# Reshaping an antibody interface against Legionella lpl0088

The starting design is an antibody Fv modeled against the UPF0178 protein lpl0088 from Legionella pneumophila.

Target sequence: MTIWVDADACPKMIKDILFRAAIRTNTNLILVANSYLTYPNSPFIRSILVEKGYDRADHYITSHMKAKDLVITADIPLAAEVIVKQGLAMSPRGELFTANNIKQRLTLRDINEQLRSAGERTGGPSALSAKEKTSFANALDRWLAKNK

Starting design: VH: QVQLLESGGKLVKPGGSLRLSCAASGFTFSKYEMIWIRQAPGKGLEWISYINYYNGKAIYADSLMGRFTISRDNAKNSLYLQMNSLRTEDTAVYYCARIARFQVPGSGTAYAFDHWGQGTLVTVSS VL: DIVMTQSPLSLPVTPGEPASISCRSSQSLDDLPPPNDLEWYLQKPGQSPQLLIYLASNRFSGVPDRFSGSGSGTDFTLKISRVEAEDAGVYYCMQFHQGRATFGGGTKVEIK

Predicted structure:
């Protein structure tokens, strides 16, 4: 089982948690990016370079992931595709996406896009808190424990 | 310059035990994952075990049947192989090697064993 | 379990002539990230193995350009364009995935 992340879109602090977890548990971690990254020297952490462009990392992930793989993403459309492929999607803030909640999330995203098109302002995400980093680490550890 | 030096190989009777050591220098040992590989006389290379640098979590070849234990002491820059219940088919030269990362343009990351020790001979015979 | 099969087992070569070594995997390496992560090593007589090629076709630092690797999927080749006396030894292909390595059986290159 493999953890996939769009490394260009993932906060550094979350990547650091992923690096340590992958090494600690001998779990495959694939960093998909359009540039070279700095990360620990472990054969369980690999990078895949993709061309620059909109959604290139997401297309690589959905094309190569397998059932039961974990994808770290805040992108709701990608999370929905991951669930269709019988994987698990988790946000950098520790939220698990499920078949049940993904429809609500897509609907909310569509509503926010309509509001922006109508000139309404919507809030953006805040910087990660210490609580959110801990929530992510705990959610990740639960996935690792279940997928031995 | 990277150096790996195995030691502890000797003649041991079947059923005996032996601990091999691998002394590392010229790199930050505590940041590299390590392996043991063996080669029986006149035979090819056989991977034995892998150990991560973080908490010492290990992976073993199934053929060892739980008889060997890989460990490391990052403070002493040393890798170890504890071998128990030795059999004549364990007779081999034992190599330690480090795993290095290579970034390949247009592809991604590869891992290979860029430095090997000189080997230490273990002979299991009555 | 991925099995790596090399041929030939022994390859006598006249100095200055080309040599070609084949490695076949029991499973396609195209599905790995990155695809085709296969390595080649040389073990000279009385020495420990040394890395020649990584990721099928990339020469390790200091390896002469007469060595070249190619292939994909299940079939991989190491070529030596003009064999020299120092090239004698046993050549091994290897794959390394999720902390587990599997070596080919070796190809002994002998200089006639």
């Amino acid at each position: 089982m493999t953890i996939w992340v769009d490394a260009d879109a993932c906060p550094k602090m979350i990547k650091d948690i992923l690096f340590r977890a992958a090494i600690r548990t001998n779990t495959n971690l694939i960093l998909v990016a359009n540039s070279y990254l700095t990360y620990p020297n472990s054969p369980f952490i690999r990078s895949i370079l993709v061309e620059k462009g909109y959604d290139r990392a997401d297309h690589y992930i959905t094309s190569h992931m397998k059932a039961k793989d974990l994808v770290i993403t805040a992108d709701i459309p990608l999370a929905a595709e991951v669930i269709v492929k019988q994987g698990l999607a988790m946000s950098p803030r520790g939220e698990l996406f499920t078949a049940n909640n993904i429809k609500q999330r897509l609907t909310l995203r569509d509503i926010n896009e309509q509001l922006r098109s109508a000139g309404e302002r919507t809030g953006g995400p805040s910087a990660l808190s210490a609580k959110e980093k801990t929530s992510f680490a705990n959610a990740l550890d639960r996935w690792l424990a279940k997928n031995k | 310059q990277v150096q790996l030096l195995e030691s502890g190989g000797k003649l041991v009777k079947p059923g005996g035990s032996l601990r091999l050591s691998c002394a590392a220098s010229g790199f930050t040992f505590s940041k590299y994952e390590m392996i043991w590989i063996r080669q029986a006389p006149g035979k090819g290379l056989e991977w034995i075990s892998y150990i991560n640098y973080y908490n010492g979590k290990a992976i073993y070849a199934d053929s060892l049947m739980g008889r060997f234990t890989i460990s490391r002491d990052n403070a002493k820059n040393s890798l170890y192989l504890q071998m128990n219940s030795l059999r004549t088919e364990d007779t081999a030269v034992y190599y330690c090697a480090r795993i290095a990362r290579f970034q390949v343009p247009g592809s991604g990351t590869a891992y290979a064993f860029d430095h090997w020790g000189q080997g230490t001979l273990v002979t299991v015979s009555s | 379990d991925i099995v790596m099969t090399q041929s030939p087992l022994s390859l006598p070569v006249t100095p200055g002539e080309p040599a070609s070594i084949s490695c076949r995997s029991s499973q396609s390496l195209d599905d790995l990230p990155p695809p085709n992560d296969l390595e080649w090593y040389l073990q000279k007589p009385g020495q420990s193995p040394q890395l020649l090629i990584y990721l099928a076709s990339n020469r390790f630092s200091g390896v002469p350009d007469r060595f070249s690797g190619s292939g994909s999927g299940t079939d991989f080749t190491l070529k030596i364009s003009r064999v020299e006396a120092e090239d004698a030894g046993v050549y091994y292909c290897m794959q390394f995935h999720q902390g587990r390595a599997t070596f080919g059986g070796g190809t002994k290159v002998e200089i006639k």

Every complex here is a computed model, and every binding outcome is a prediction rather than a measurement. Antibody residues are labeled HC (heavy chain) or LC (light chain) and numbered sequentially along each chain; unlabeled residues belong to the target.

The Fv sits over the target loop running from Tyr39 to Phe44. CDR-H3 follows this loop and the adjoining strand, CDR-H2 meets a helix at Ile23 and Arg24, and LC Asp37 forms a salt bridge with Arg46. Each variant is compared with the parent sequence, meaning the best design so far.

## 1. LC F96D

LC Phe96, in CDR-L3, rests against Pro43 and hydrogen-bonds to Arg46 through its backbone. With aspartate here, the modeled interface is plausibly less stable. No reliable pose emerges, but a small charged group is probably a poor partner for the nonpolar proline ring.

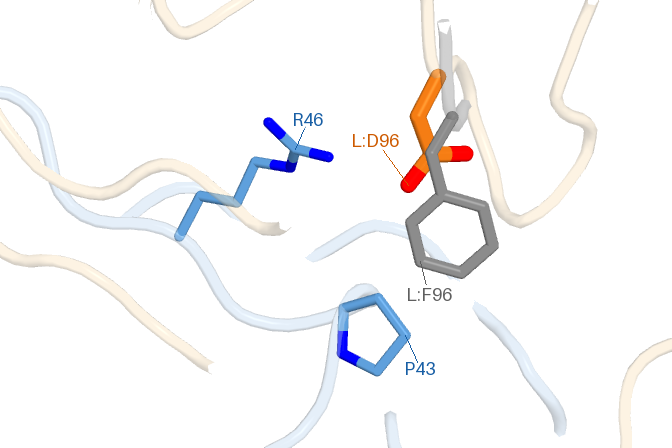
LC F96D beside Pro43 and Arg46, with the old side chain gray, the new one orange and target residues blue. Here and below, any dashes link polar atoms that lie close in one sampled model; only those that persist from model to model count as bonds in the text.

## 2. HC Y53W/R101F/T109W

HC Tyr53 touches Ile23, HC Arg101 hydrogen-bonds to the backbone of Tyr39 and Pro40, and HC Thr109 bonds to Tyr39, Arg46 and Ser47. The predicted verdict on placing large aromatics at all three is a severely impaired binder. Its placement is uncertain. Crowding and lost hydrogen bonds could both contribute, and no single change can be blamed.

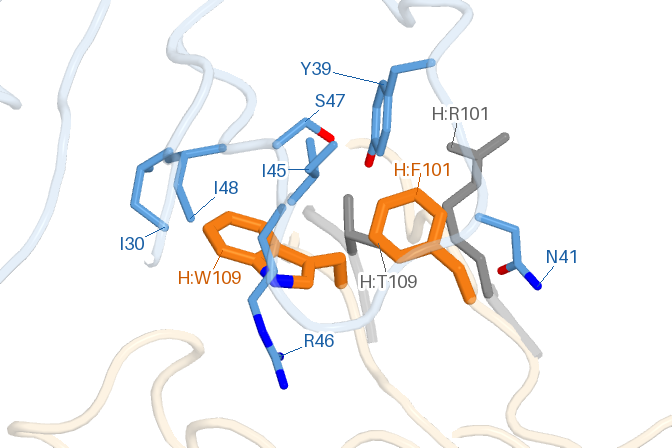
HC T109W and R101F overlaid on the parent pose, near Tyr39, Asn41, Arg46 and Ser47.

## 3. HC R101V

Besides its hydrogen bonds, HC Arg101 in CDR-H3 lies against Tyr39 and Asn41. So, valine versus the parent sequence: the variant is predicted to bind more weakly. The new contacts are unresolved, but valine's short side chain cannot donate hydrogen bonds to backbone carbonyls, which likely matters here.

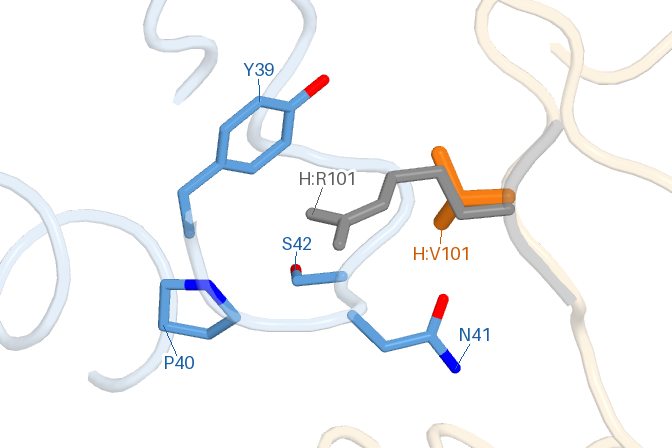
HC R101V overlaid on the parent pose, beside Tyr39, Pro40, Asn41 and Ser42.

## 4. HC Y54I/LC L32E/LC P35F

HC Tyr54 in CDR-H2 leans on Ile23 and Arg24, while LC Leu32 and LC Pro35 in CDR-L1 make no lasting target contact. The computed consequence for complex formation is a gain, and this variant becomes the parent sequence.

HC Ile54 keeps both helix contacts, LC Glu32 forms a salt bridge with Lys66, and LC Phe35 grazes Arg46 and Tyr60. Nearby, LC Pro33 trades Ile30 for Tyr60 and His64, while CDR-H3 loses backbone bonds to Arg46 and Leu49. The new charge pair and a better helix fit may both help, though this variant cannot separate them.

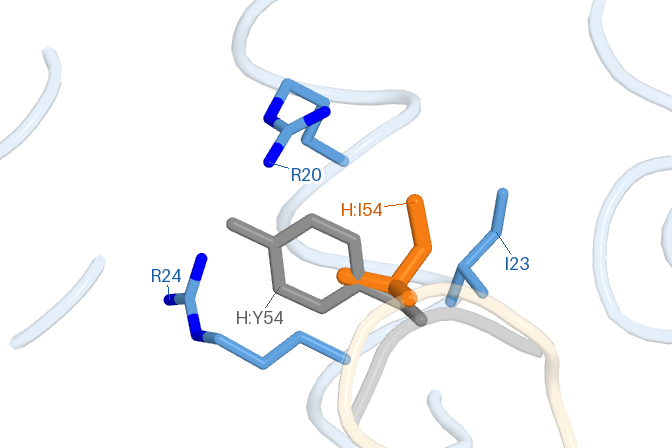
HC Y54I beside Arg20, Ile23 and Arg24.

## 5. HC I59L

HC Ile59 in CDR-H2 sits against Phe44. With leucine, predicted binding is roughly preserved, and the parent sequence stays. HC Leu59 only brushes Asn26 and Phe44, suggesting that this position tolerates a similar aliphatic shape.

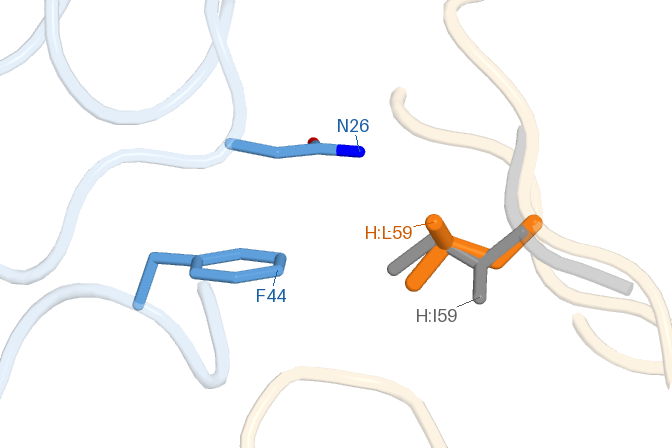
HC I59L beside Asn26 and Phe44.

## 6. LC E32L

This change restores the original leucine in place of LC Glu32, the partner of Lys66. All told, the variant is predicted to bind more weakly. Leucine finds no stable contact, and CDR-H3 also loses hydrogen bonds to Tyr39 and Ser47. Reverting one change isolates its contribution: glutamate appears to supply some of the gain in variant 4, probably through charge pairing.

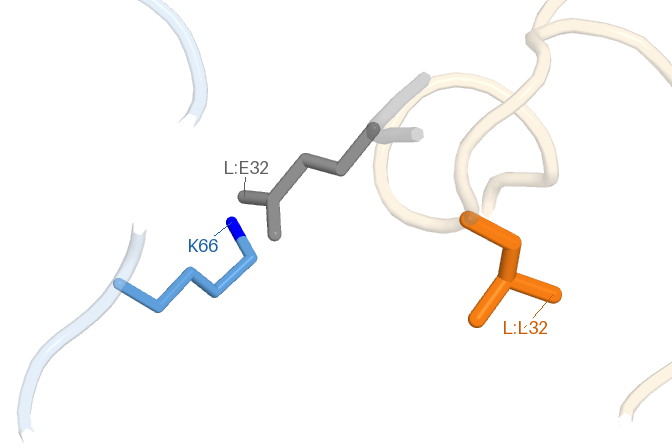
LC E32L beside Lys66.

## 7. HC F102L

HC Phe102 lies in CDR-H3 and has no consistent target contact. After the change to leucine, the modeled interface is plausibly more stable, and this becomes the parent sequence.

HC Leu102 does not engage the target either. Elsewhere, HC Glu33 gains a hydrogen bond to Asn41, HC Gln103 releases Tyr36 and Tyr39, and HC Thr109 stops pressing against Arg46. The contacts do not clearly explain the gain; the smaller side chain may let the loop settle differently.

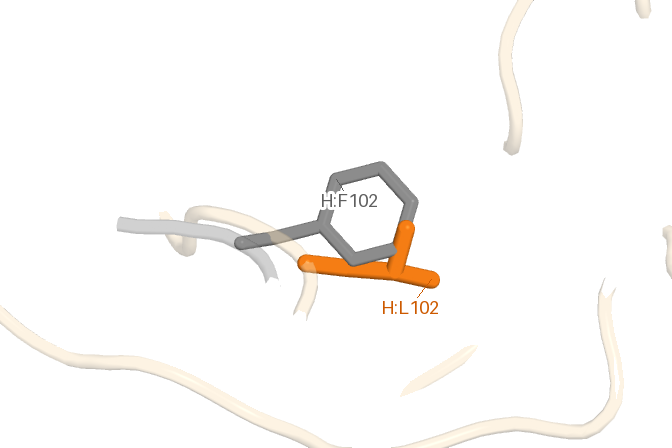
HC F102L, with no target residue near enough to be drawn.

## 8. HC Y53F/HC R101Q/LC F35P

HC Tyr53 now bonds to the Asn41 backbone as well as touching Ile23. HC Arg101 holds the backbone of Tyr39 and Pro40, and LC Phe35 skims Arg46 and Tyr60. The predicted verdict is an impaired binder.

HC Gln101 keeps arginine's contacts, HC Phe53 touches Ile23 and Pro40 but loses the Asn41 bond, and LC Pro35 makes no lasting contact. The missing charge, hydroxyl or aromatic ring could each be responsible.

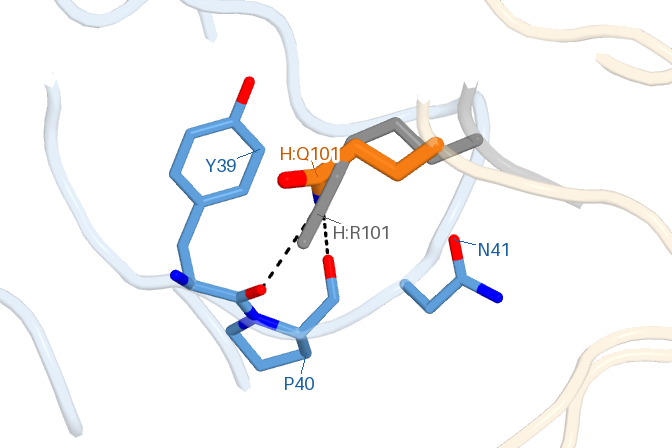
HC R101Q beside Tyr39, Pro40 and Asn41.

## 9. HC R101I

Here only HC Arg101 changes, with its hydrogen bonds to Tyr39, Pro40 and Asn41. Set against the parent sequence, the variant is predicted to bind far more weakly. Isoleucine still touches Tyr39 but makes none of those bonds. Together with the valine result, this suggests that nonpolar contact cannot replace a long hydrogen-bond donor.

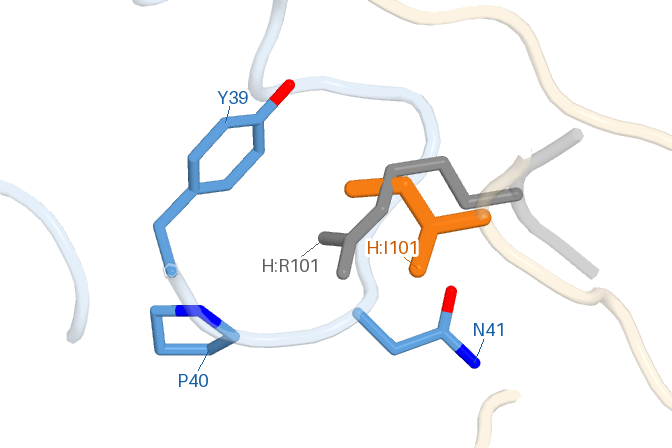
HC R101I beside Tyr39, Pro40 and Asn41.

## 10. HC E33H/Y53V/A110Q

HC Glu33 in CDR-H1 hydrogen-bonds to Asn41 and Ser42, HC Tyr53 spans Ile23 and Asn41, and HC Ala110 lightly contacts Arg46. The computed effect on complex formation is a large loss. No dependable pose is available, but replacing two of the target loop's polar partners may undo its hydrogen-bond network.

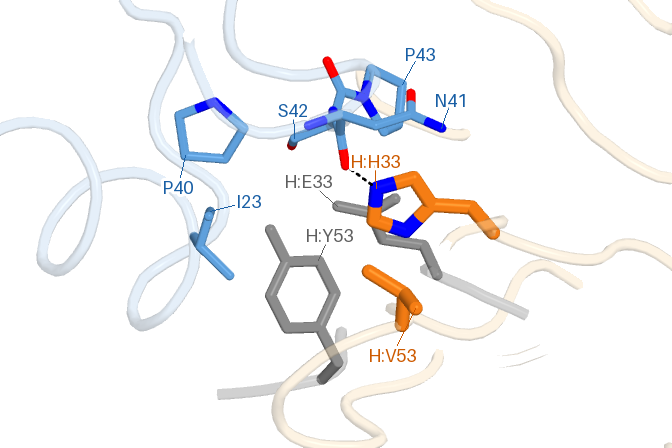
HC E33H and Y53V near Ile23, Asn41, Ser42 and Pro43.

## 11. HC Y53N/HC A58T/LC D37Q

HC Tyr53 bridges the target's helix and loop, HC Ala58 just reaches Asn26, and LC Asp37 pairs with Arg46. Under these changes, predicted binding is greatly impaired, and the geometry is uncertain. Neutral glutamine cannot keep the salt bridge, and asparagine offers Ile23 less nonpolar surface; either might contribute.

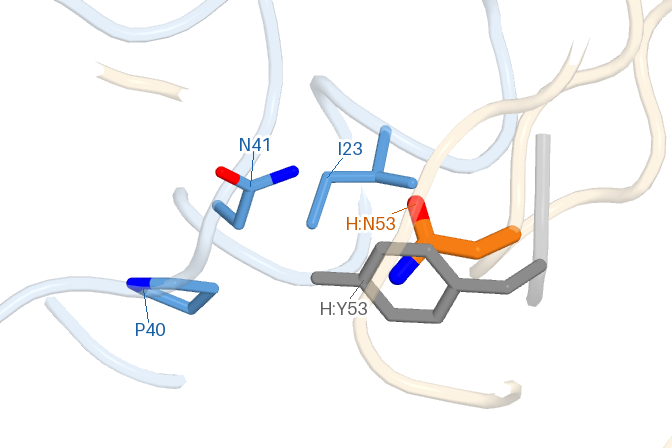
HC Y53N overlaid on the parent pose, beside Ile23, Pro40 and Asn41.

## 12. HC I54F

HC Ile54 rests on the helix at Ile23 and Arg24. All told, the phenylalanine variant is expected to bind much more weakly. The ring touches the same residues, and HC Glu33 loses its Asn41 bond, which hardly explains so large a drop. Since variant 4 also replaces an aromatic here, the helix may prefer a compact, branched side chain.

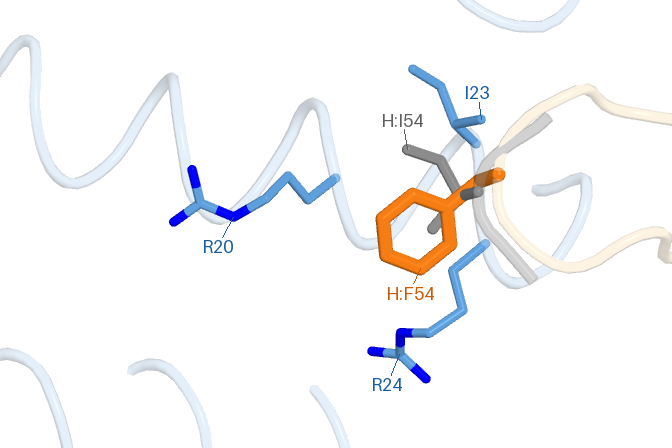
HC I54F beside Arg20, Ile23 and Arg24.

## 13. HC S107K

HC Ser107 in CDR-H3 makes glancing contact with Ser47 and Leu49. With lysine, the modeled interface is plausibly less stable. HC Lys107 gains a backbone-to-backbone bond with Leu49, while the bond from HC Glu33 to Asn41 disappears. An added hydrogen bond need not mean a net gain, and lysine's length or charge may be hard to accommodate.

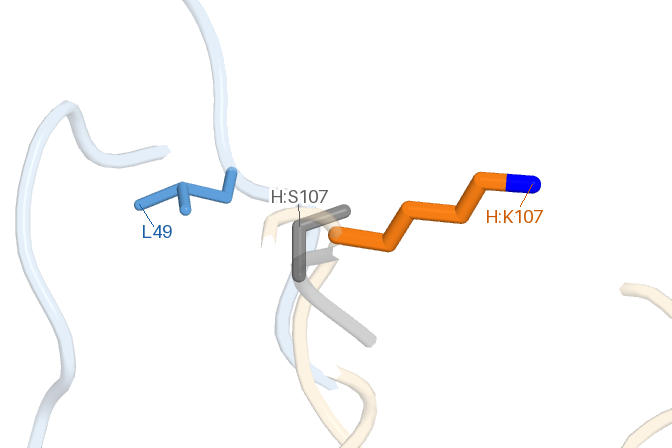
HC S107K beside Leu49.

## 14. HC N52R/HC Y111V/LC P34V

HC Asn52 bonds to the Ile23 backbone, and LC Pro34 grazes Asn28. HC Tyr111 nestles among Asn41, Ser42, Pro43 and Arg46, bonding to the backbone of Ser42 and Ile45. The predicted verdict is a badly impaired binder, with no trustworthy pose. Valine lacks tyrosine's ring and hydroxyl, and arginine may crowd the helix, but their effects cannot be separated.

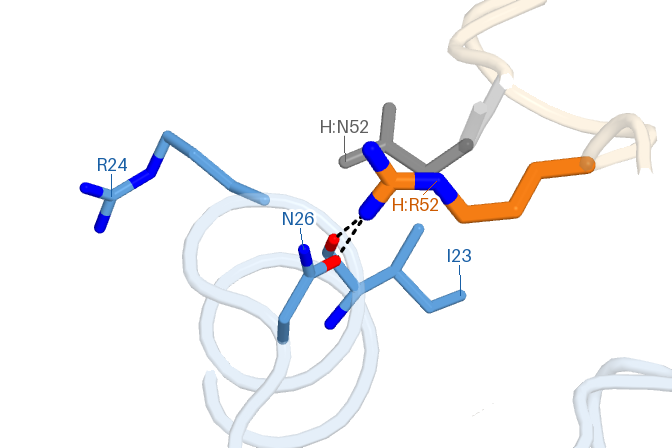
HC N52R beside Ile23, Arg24 and Asn26.

## 15. HC K57N/S107I/Y111L

HC Lys57 lies along Thr25 and Asn26, HC Ser107 borders the target strand, and HC Tyr111 fits against the central loop. So, this variant versus the parent sequence: predicted binding is far weaker. The model cannot place it reliably. Losing HC Tyr111 is a suspect shared with variant 14, although neither variant tests it alone.

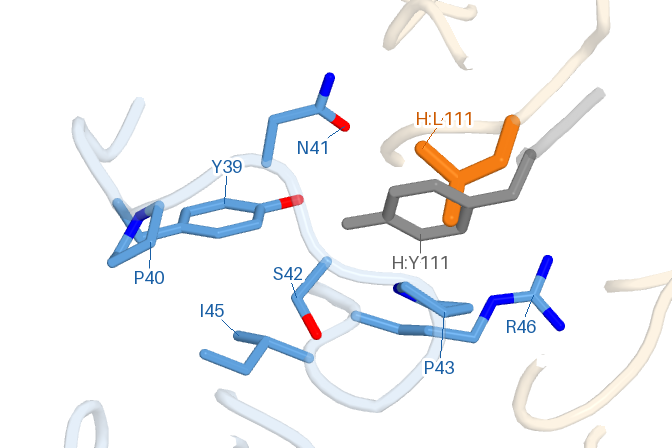
HC Y111L near Asn41, Ser42, Pro43, Ile45 and Arg46.

## 16. HC Y50M/LC E32N/LC P34R

HC Tyr50 covers Pro43 and Phe44, and LC Pro34 brushes Asn28. In the current parent, LC Glu32 no longer holds Lys66 consistently. The computed consequence for complex formation is essentially no difference, so the parent sequence stays.

HC Met50 keeps only Phe44, and LC Arg34 finds no stable partner. LC Asn32 touches Trp4 and hydrogen-bonds with His64 and Lys66, possibly offsetting losses elsewhere. The bond from HC Glu33 to Asn41 disappears here too, so its loss alone is unlikely to explain earlier declines.

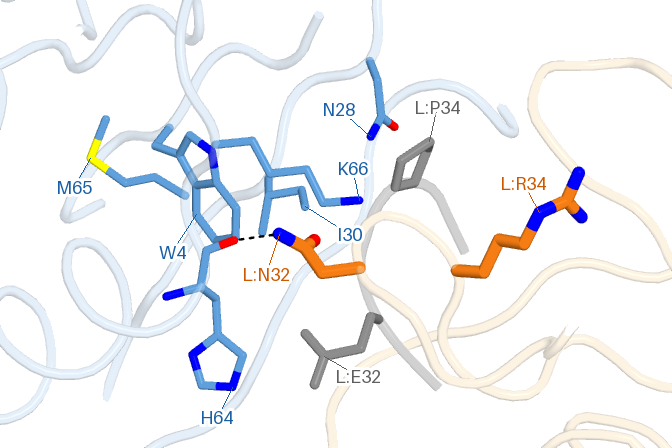
LC E32N and P34R near Trp4, Asn28, His64 and Lys66.

## The resulting design

The best design is variant 7, carrying HC Y54I/F102L and LC L32E/P35F. It is predicted to bind far better than the start, with moderate confidence in the modeled interface.

Final sequence: VH: QVQLLESGGKLVKPGGSLRLSCAASGFTFSKYEMIWIRQAPGKGLEWISYINYINGKAIYADSLMGRFTISRDNAKNSLYLQMNSLRTEDTAVYYCARIARLQVPGSGTAYAFDHWGQGTLVTVSS VL: DIVMTQSPLSLPVTPGEPASISCRSSQSLDDEPPFNDLEWYLQKPGQSPQLLIYLASNRFSGVPDRFSGSGSGTDFTLKISRVEAEDAGVYYCMQFHQGRATFGGGTKVEIK

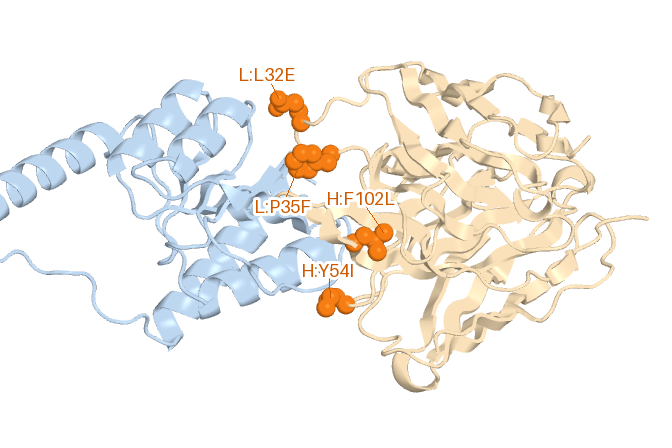
The whole final complex, with the target pale blue, the binder pale orange and side chains that differ from the start as orange spheres.

## What this target wants from a binder

The predictions favor hydrogen bonds to the loop from Tyr39 to Ser42, with nonpolar cover over Pro43 and Phe44. Single changes support a long donor at HC Arg101 and a nonpolar ring over aspartate at LC Phe96. Contacts and combined changes also point, less directly, to keeping the hydroxyl-bearing rings of HC Tyr53 and HC Tyr111, the acid at HC Glu33, and LC Asp37 opposite Arg46.

Around this core, the models prefer isoleucine to phenylalanine at HC position 54, and leucine to phenylalanine at HC position 102. LC position 32 does better with glutamate than leucine and may accept asparagine, while HC position 59 takes isoleucine or leucine.

The predictions argue against branched nonpolar residues at HC position 101, lysine at HC position 107, and replacing several of the core's polar contacts at once.